A binder for the MoaD/ThiS family protein of a Nitrososphaerales archaeon had to satisfy a mixed surface, where strand backbone offered hydrogen bonds, helices presented hydrophobic side chains, and acidic and basic residues lay close by. The binder here was a nanobody. All structures and binding outcomes were computer predictions, not measurements.

Target sequence: MIKVKAYGHLAKALGKAELEIDKSEIKVKDILALITSSDTNKSRFSPLTVLIAINGVEISALNREDTIVKSGDELTLIPITHGG

Starting nanobody: QVQLVESGGGLVQAGGSLRLSCAVSGRTSSIKRTGWFRQAPGKEREFVAGINLVRSIRYVADSAKGRFTISRDNAKNSVYLQMDSLKPEDTALYYCAALKRDPLPLDIKESEVDYWGQGTQVTVSS

In silico complex, binder last:
Amino acid sequence: MIKVKAYGHLAKALGKAELEIDKSEIKVKDILALITSSDTNKSRFSPLTVLIAINGVEISALNREDTIVKSGDELTLIPITHGG
Amino acid sequence: QVQLVESGGGLVQAGGSLRLSCAVSGRTSSIKRTGWFRQAPGKEREFVAGINLVRSIRYVADSAKGRFTISRDNAKNSVYLQMDSLKPEDTALYYCAALKRDPLPLDIKESEVDYWGQGTQVTVSS
């Protein structure tokens, strides 16, 4: 199982702060597709507006949205404010 | 038409375990989510655990986190709730639930349930 933790308005949008994905491995971009049910919510879970980390390591330091998440990993989704 | 039949309830000591089963029959291909609710005496029915069959996502209520595990046997069209480390406050009538829809948010609301079982009683003594 892959654990997903969402914070702030992301948790409210999902209806739950934590959920589990029953897959041995999956790419970050595919996780984002699984947790959104409509195109109107896709912008809320964009890497431009959401910090995405695997076991505390931000995906920008890995393979970005193509990073593979494995069973036992924890994916964290935190809203970010656009900087000036 | 879908029918849900729960089993596996009973009396158990605090700290013990039970496994509930829900047999799902009828037009099962229309079901997109399944789950368990419970209702303690004098309380509203509350969500316990759910499976989103379309997205392969499982989720549990905070009160059940780390103690309850939901699973499914697709070959038998059955949904299971493994309940460990049971507490007296887990005493309730447990209902299997099924939904034909896959909305956001991902949790199951009582008002969105399309089919209910008749329930199975779980009683946890101290």

Numbering ran sequentially along each chain, without an antibody numbering scheme. At the outset, the nanobody's CDR2 paired with the strand edge around target E20, while CDR3 lay against target L14 and I35. Each step mutated the parent sequence, meaning the best design so far.

The first step combined R58S and D102E. In CDR2, R58 had touched target M1, bonded backbone to backbone with E20 and formed a salt bridge with D22; D102 in CDR3 had no lasting contact. Swapped into the parent sequence, the pair impaired predicted binding. No reliable pose emerged. Serine could not replace the salt bridge, although neither mutation was tested alone.

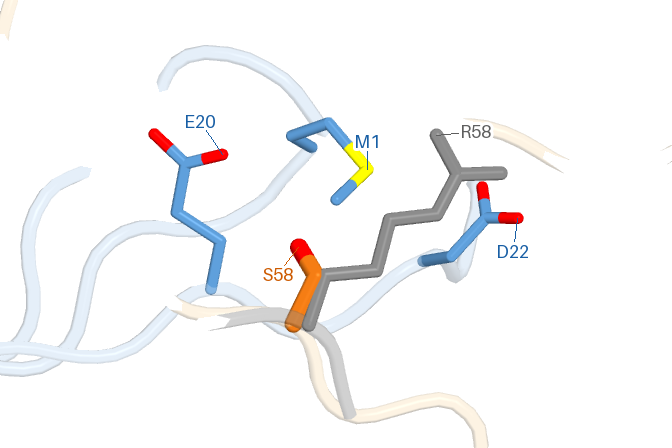
R58S beside target M1, E20 and D22, with the old side chain gray, the new one orange and target residues blue. The close-ups each come from a single predicted structure, whose polar contacts are dashed; a bond that most other predictions lack is treated as absent in the text.

Next came R55Y, P103K and P105H. R55 in CDR2 had rested on target L34 and hydrogen-bonded to the backbone of L34 and T36. In CDR3, P105 had touched target L14 and G15, while P103 had no steady partner. The variant was a worse predicted binder than the parent sequence. Its placement was uncertain, perhaps because arginine's hydrogen bonds or the prolines' rigidity had been lost.

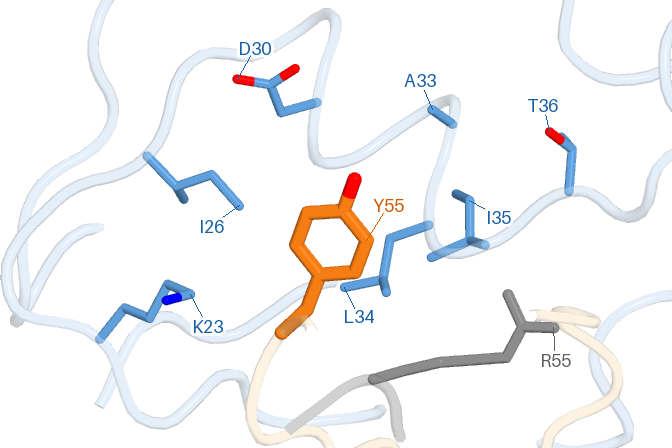
R55Y near target A33, L34, I35 and T36.

R58N and P105S replaced the arginine paired with target D22 and the proline lying on target L14 and G15. This variant was expected to bind less tightly. It had no dependable pose, and either the missing charge or a looser CDR3 could have contributed.

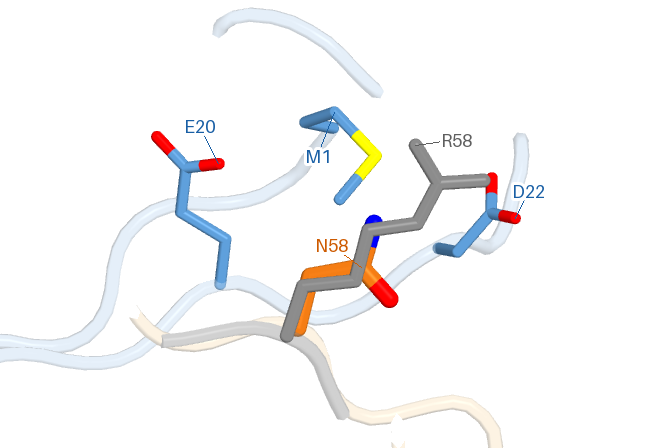
R58N with target M1, E20 and D22.

S56Q and I57S altered CDR2, where S56 had shared a backbone hydrogen bond with target D22 and I57 had leaned on target L19. The computed result was a loss in affinity. The complex could not be modelled with confidence; serine was plausibly too small and polar to cover the leucine.

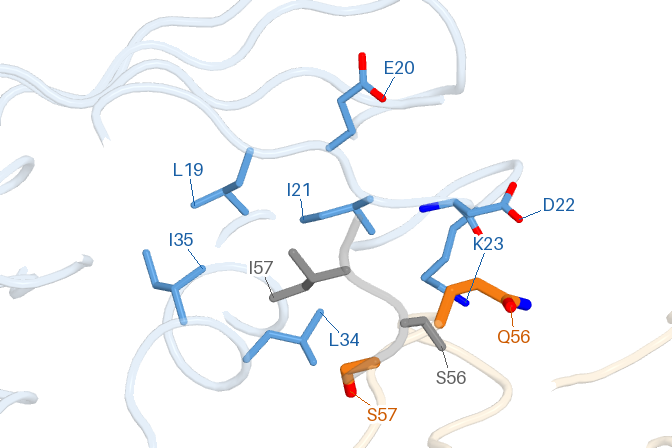
S56Q and I57S near target L19, I21, D22 and K23.

T34M changed a CDR1 residue with no stable contact, and R58I removed the salt bridge to target D22. Together they left predicted binding about the same, and the parent sequence was retained. I58 kept the backbone bond to target E20 and touched M1 and D22, while nanobody I57 gained contact with target L34. M34 remained unengaged. The salt bridge thus seemed dispensable here, possibly because packing compensated.

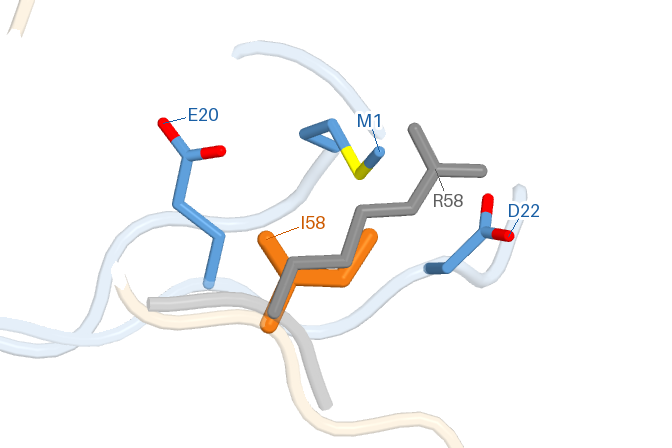
R58I alongside target M1, E20 and D22.

The next step joined S56F, I57V and L106F. S56 had bonded to the backbone of target D22 and I57 had touched target L19, while L106 in CDR3 had met target I35 and the backbone of L14. The variant was a far better predicted binder and became the parent sequence. Both backbone bonds survived. F56 added contact with target K23, V57 still touched L19, and F106 reached across L14, L19 and I35, although nanobody L104 lost target N41. The rings probably buried more nonpolar surface, but no single mutation could be credited.

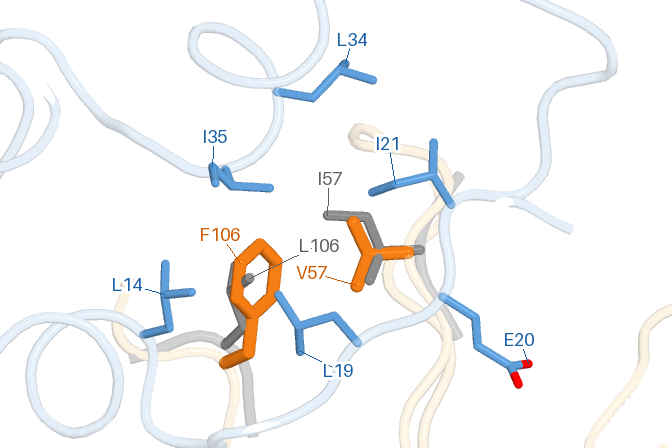
L106F and I57V among target L14, L19, L34 and I35.

R58Y, L104D and F106K replaced the partner of target D22, a CDR3 leucine resting on target T36 and S37, and the ring spanning target L14, L19 and I35. The variant was expected to bind far less tightly. No credible pose was found. Placing lysine's charge among hydrophobic side chains was one likely cost.

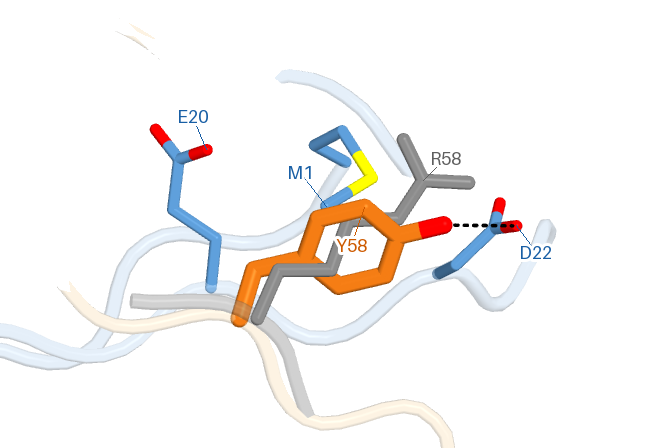
R58Y next to target M1, E20 and D22.

F56G removed the ring beside target K23, and D107E lengthened a CDR3 residue that had touched target G15. The calculation showed a large loss in affinity, with no settled pose. Glycine may have loosened CDR2, or glutamate may have fitted poorly.

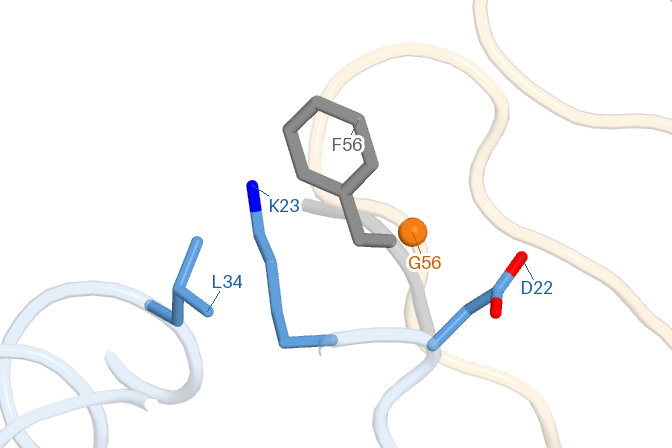
F56G near target D22, K23 and L34.

R55V and R58H exchanged the arginines that had bonded to the backbone of target L34 and T36 and paired with target D22. The pair greatly impaired predicted binding and left the pose undetermined. Neither replacement had arginine's reach, and valine's side chain could donate no hydrogen bond.

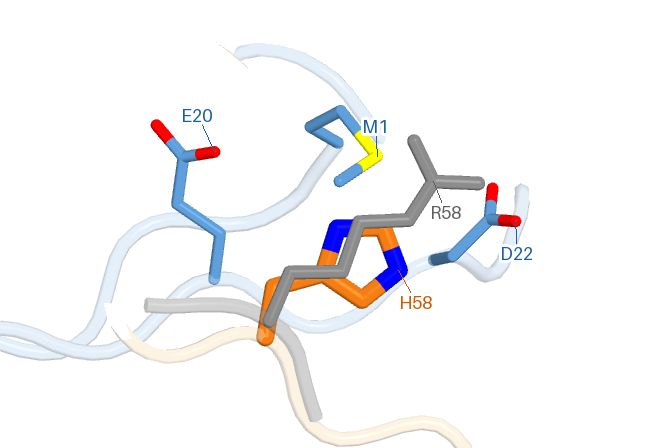
R58H facing target M1, E20 and D22.

P103I, made alone, changed a CDR3 proline with no persistent target contact. The variant was a better predicted binder and became the parent sequence. I103 had no steady partner either, so the contacts did not explain the gain; an effect on loop shape was possible.

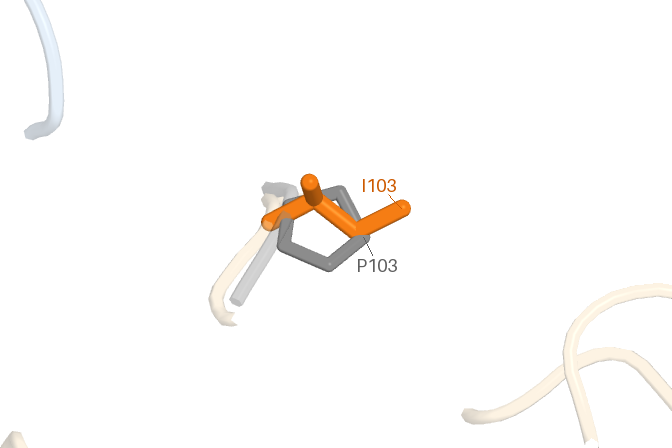
P103I, with no target residue close enough to be drawn.

F56W enlarged the ring at target K23, while L104R put a charge where leucine had met target T36 and S37. The variant was expected to bind much less tightly. Its position was unresolved, and either larger side chain might have crowded the interface.

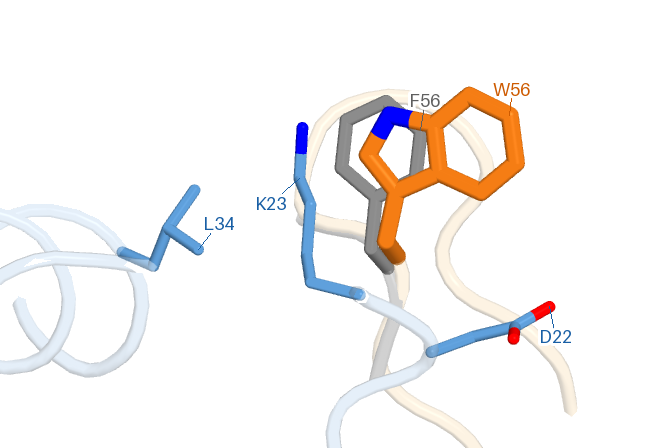
F56W beside target D22, K23 and L34.

F56G was then paired with V57I, altering the residues against target K23 and L19. Computed affinity fell. G56 kept its backbone bond to target D22 but lost K23, while I57 touched target L19 and L34. The added contact apparently did not replace the ring. Because a pose survived, D107E may have contributed to the earlier, larger loss with F56G, although the parent sequences differed.

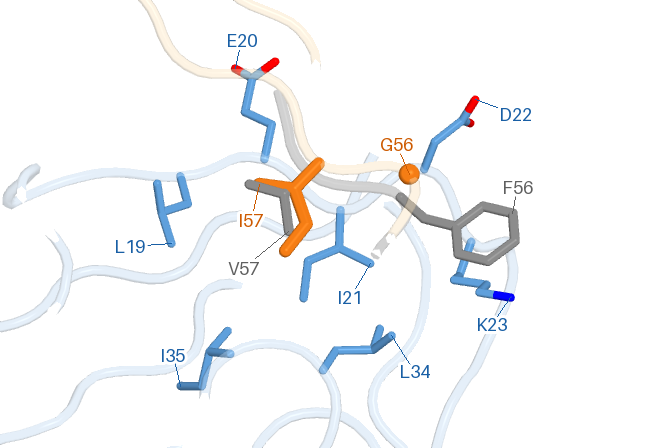
V57I and F56G near target L19, D22, K23 and L34.

V57I and F106L restored the starting residues at two positions that had both touched target L19, with F106 also covering L14 and I35. The pair impaired predicted binding. I57 now touched target L19, I21 and I35, but L106 retained only L19 and its backbone bond to L14, and nanobody Y59 lost contact with target L19. Valine and phenylalanine together seemed to fit this patch better.

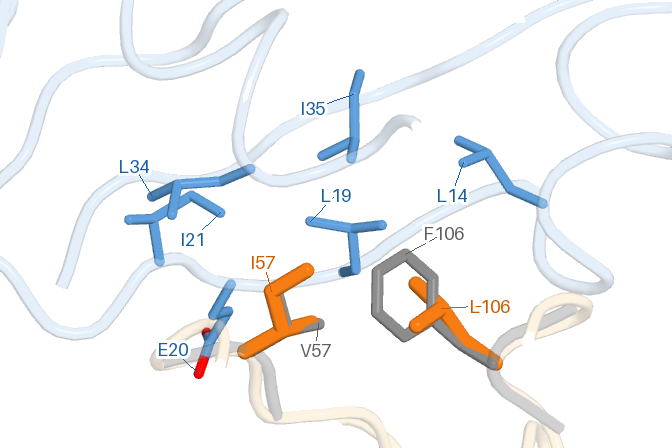
F106L and V57I amid target L14, L19, I21 and I35.

F56I and L104F changed the side chains lying against target K23 and against T36 and S37. The variant was a far worse predicted binder, with no trustworthy pose. Both positions had stayed hydrophobic, which suggested that shape mattered at one or both.

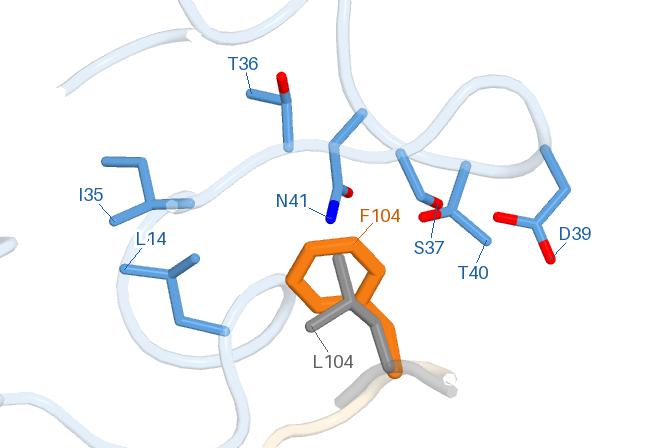
L104F near target T36, S37 and N41.

R33E in CDR1 and R101E in CDR3 reversed two charges that had no regular contact with the target. The variant was expected to bind more tightly and became the parent sequence. Neither glutamate engaged the target steadily. However, nanobody D107 exchanged its contact with target G15 for a salt bridge to K16, and F106 gained a backbone hydrogen bond to that lysine. The more negative charge, or a shift in CDR3, may have favored this arrangement.

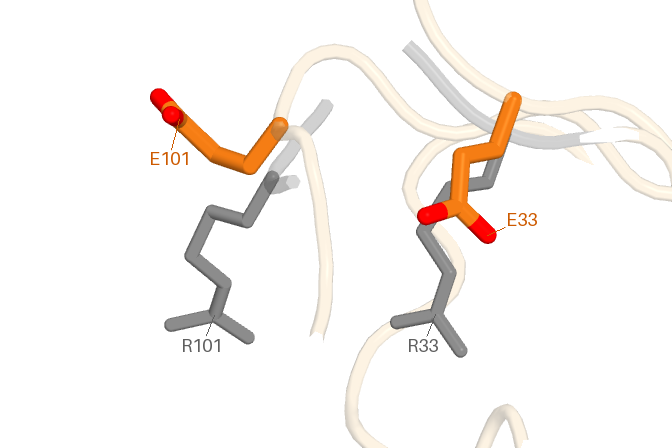
R33E and R101E, with no target residue within drawing range.

R55W, alone, replaced the arginine that had rested on target L34 and bonded to the backbone of L34 and T36. The result was a large computed loss in affinity, with no convincing pose. A rigid indole presumably could not reproduce arginine's hydrogen bonds at the helix end, consistent with the losses in earlier variants lacking R55.

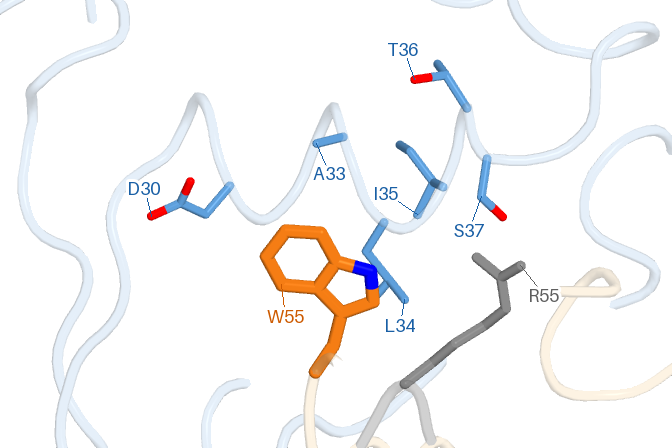
R55W by target A33, L34, I35 and T36.

F56D substituted an acid for the ring that had lain against target D22 and K23. The mutation impaired predicted binding. D56 kept the backbone bond to D22, still touched K23 and even formed a salt bridge with it. An exposed ion pair, with acidic D22 next door, was probably worth less than the ring's packing.

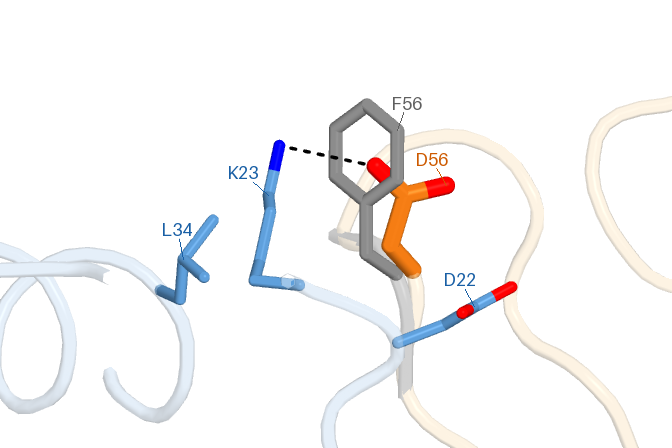
F56D with target D22, K23 and L34.

R55N, F56L and L104G shrank three side chains, which had respectively engaged target L34 and T36, D22 and K23, and T36 and S37. The variant was a far worse predicted binder. No pose was well supported, probably reflecting lost reach and packing, though the three effects could not be separated.

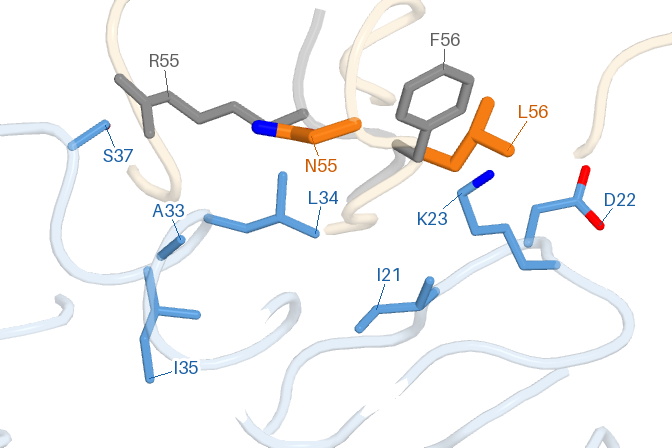
R55N and F56L near target D22, K23, L34 and I35.

The best design overall carried R33E, S56F, I57V, R101E, P103I and L106F. Its interface was modelled with confidence, and it was predicted to bind far better than the starting nanobody.

Final nanobody: QVQLVESGGGLVQAGGSLRLSCAVSGRTSSIKETGWFRQAPGKEREFVAGINLVRFVRYVADSAKGRFTISRDNAKNSVYLQMDSLKPEDTALYYCAALKEDILPFDIKESEVDYWGQGTQVTVSS

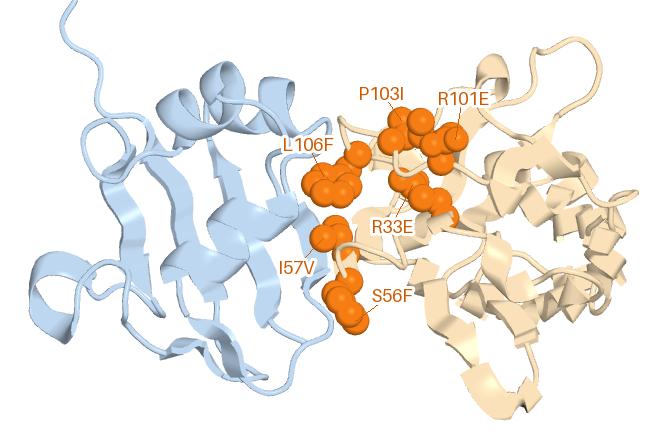
The whole final complex, with the target pale blue, the nanobody pale orange and side chains that differ from the start as orange spheres.

For this target, the predictions favored backbone hydrogen bonds from nanobody positions 56, 58 and 106 to target D22, E20 and L14, surrounded by well-fitted side chains. Position 55 preferred arginine, reaching the backbone of target L34 and T36, and position 56 preferred phenylalanine against target K23. Valine at 57 and phenylalanine at 106 together suited the hydrophobic patch around target L19. Position 58 kept arginine for target D22, although isoleucine was tolerated alongside T34M. Nanobody L104 and P105 supplied further packing, while D107 and framework K65 paired with target K16 and E18. Away from direct contact, isoleucine at 103 and the glutamate pair at 33 and 101 were favored.

The clearest predicted penalties from single mutations were for tryptophan at 55 and aspartate at 56. Combined mutations also argued, less decisively, against polar residues on the hydrophobic patch and against replacing nanobody L104, P105 or D107.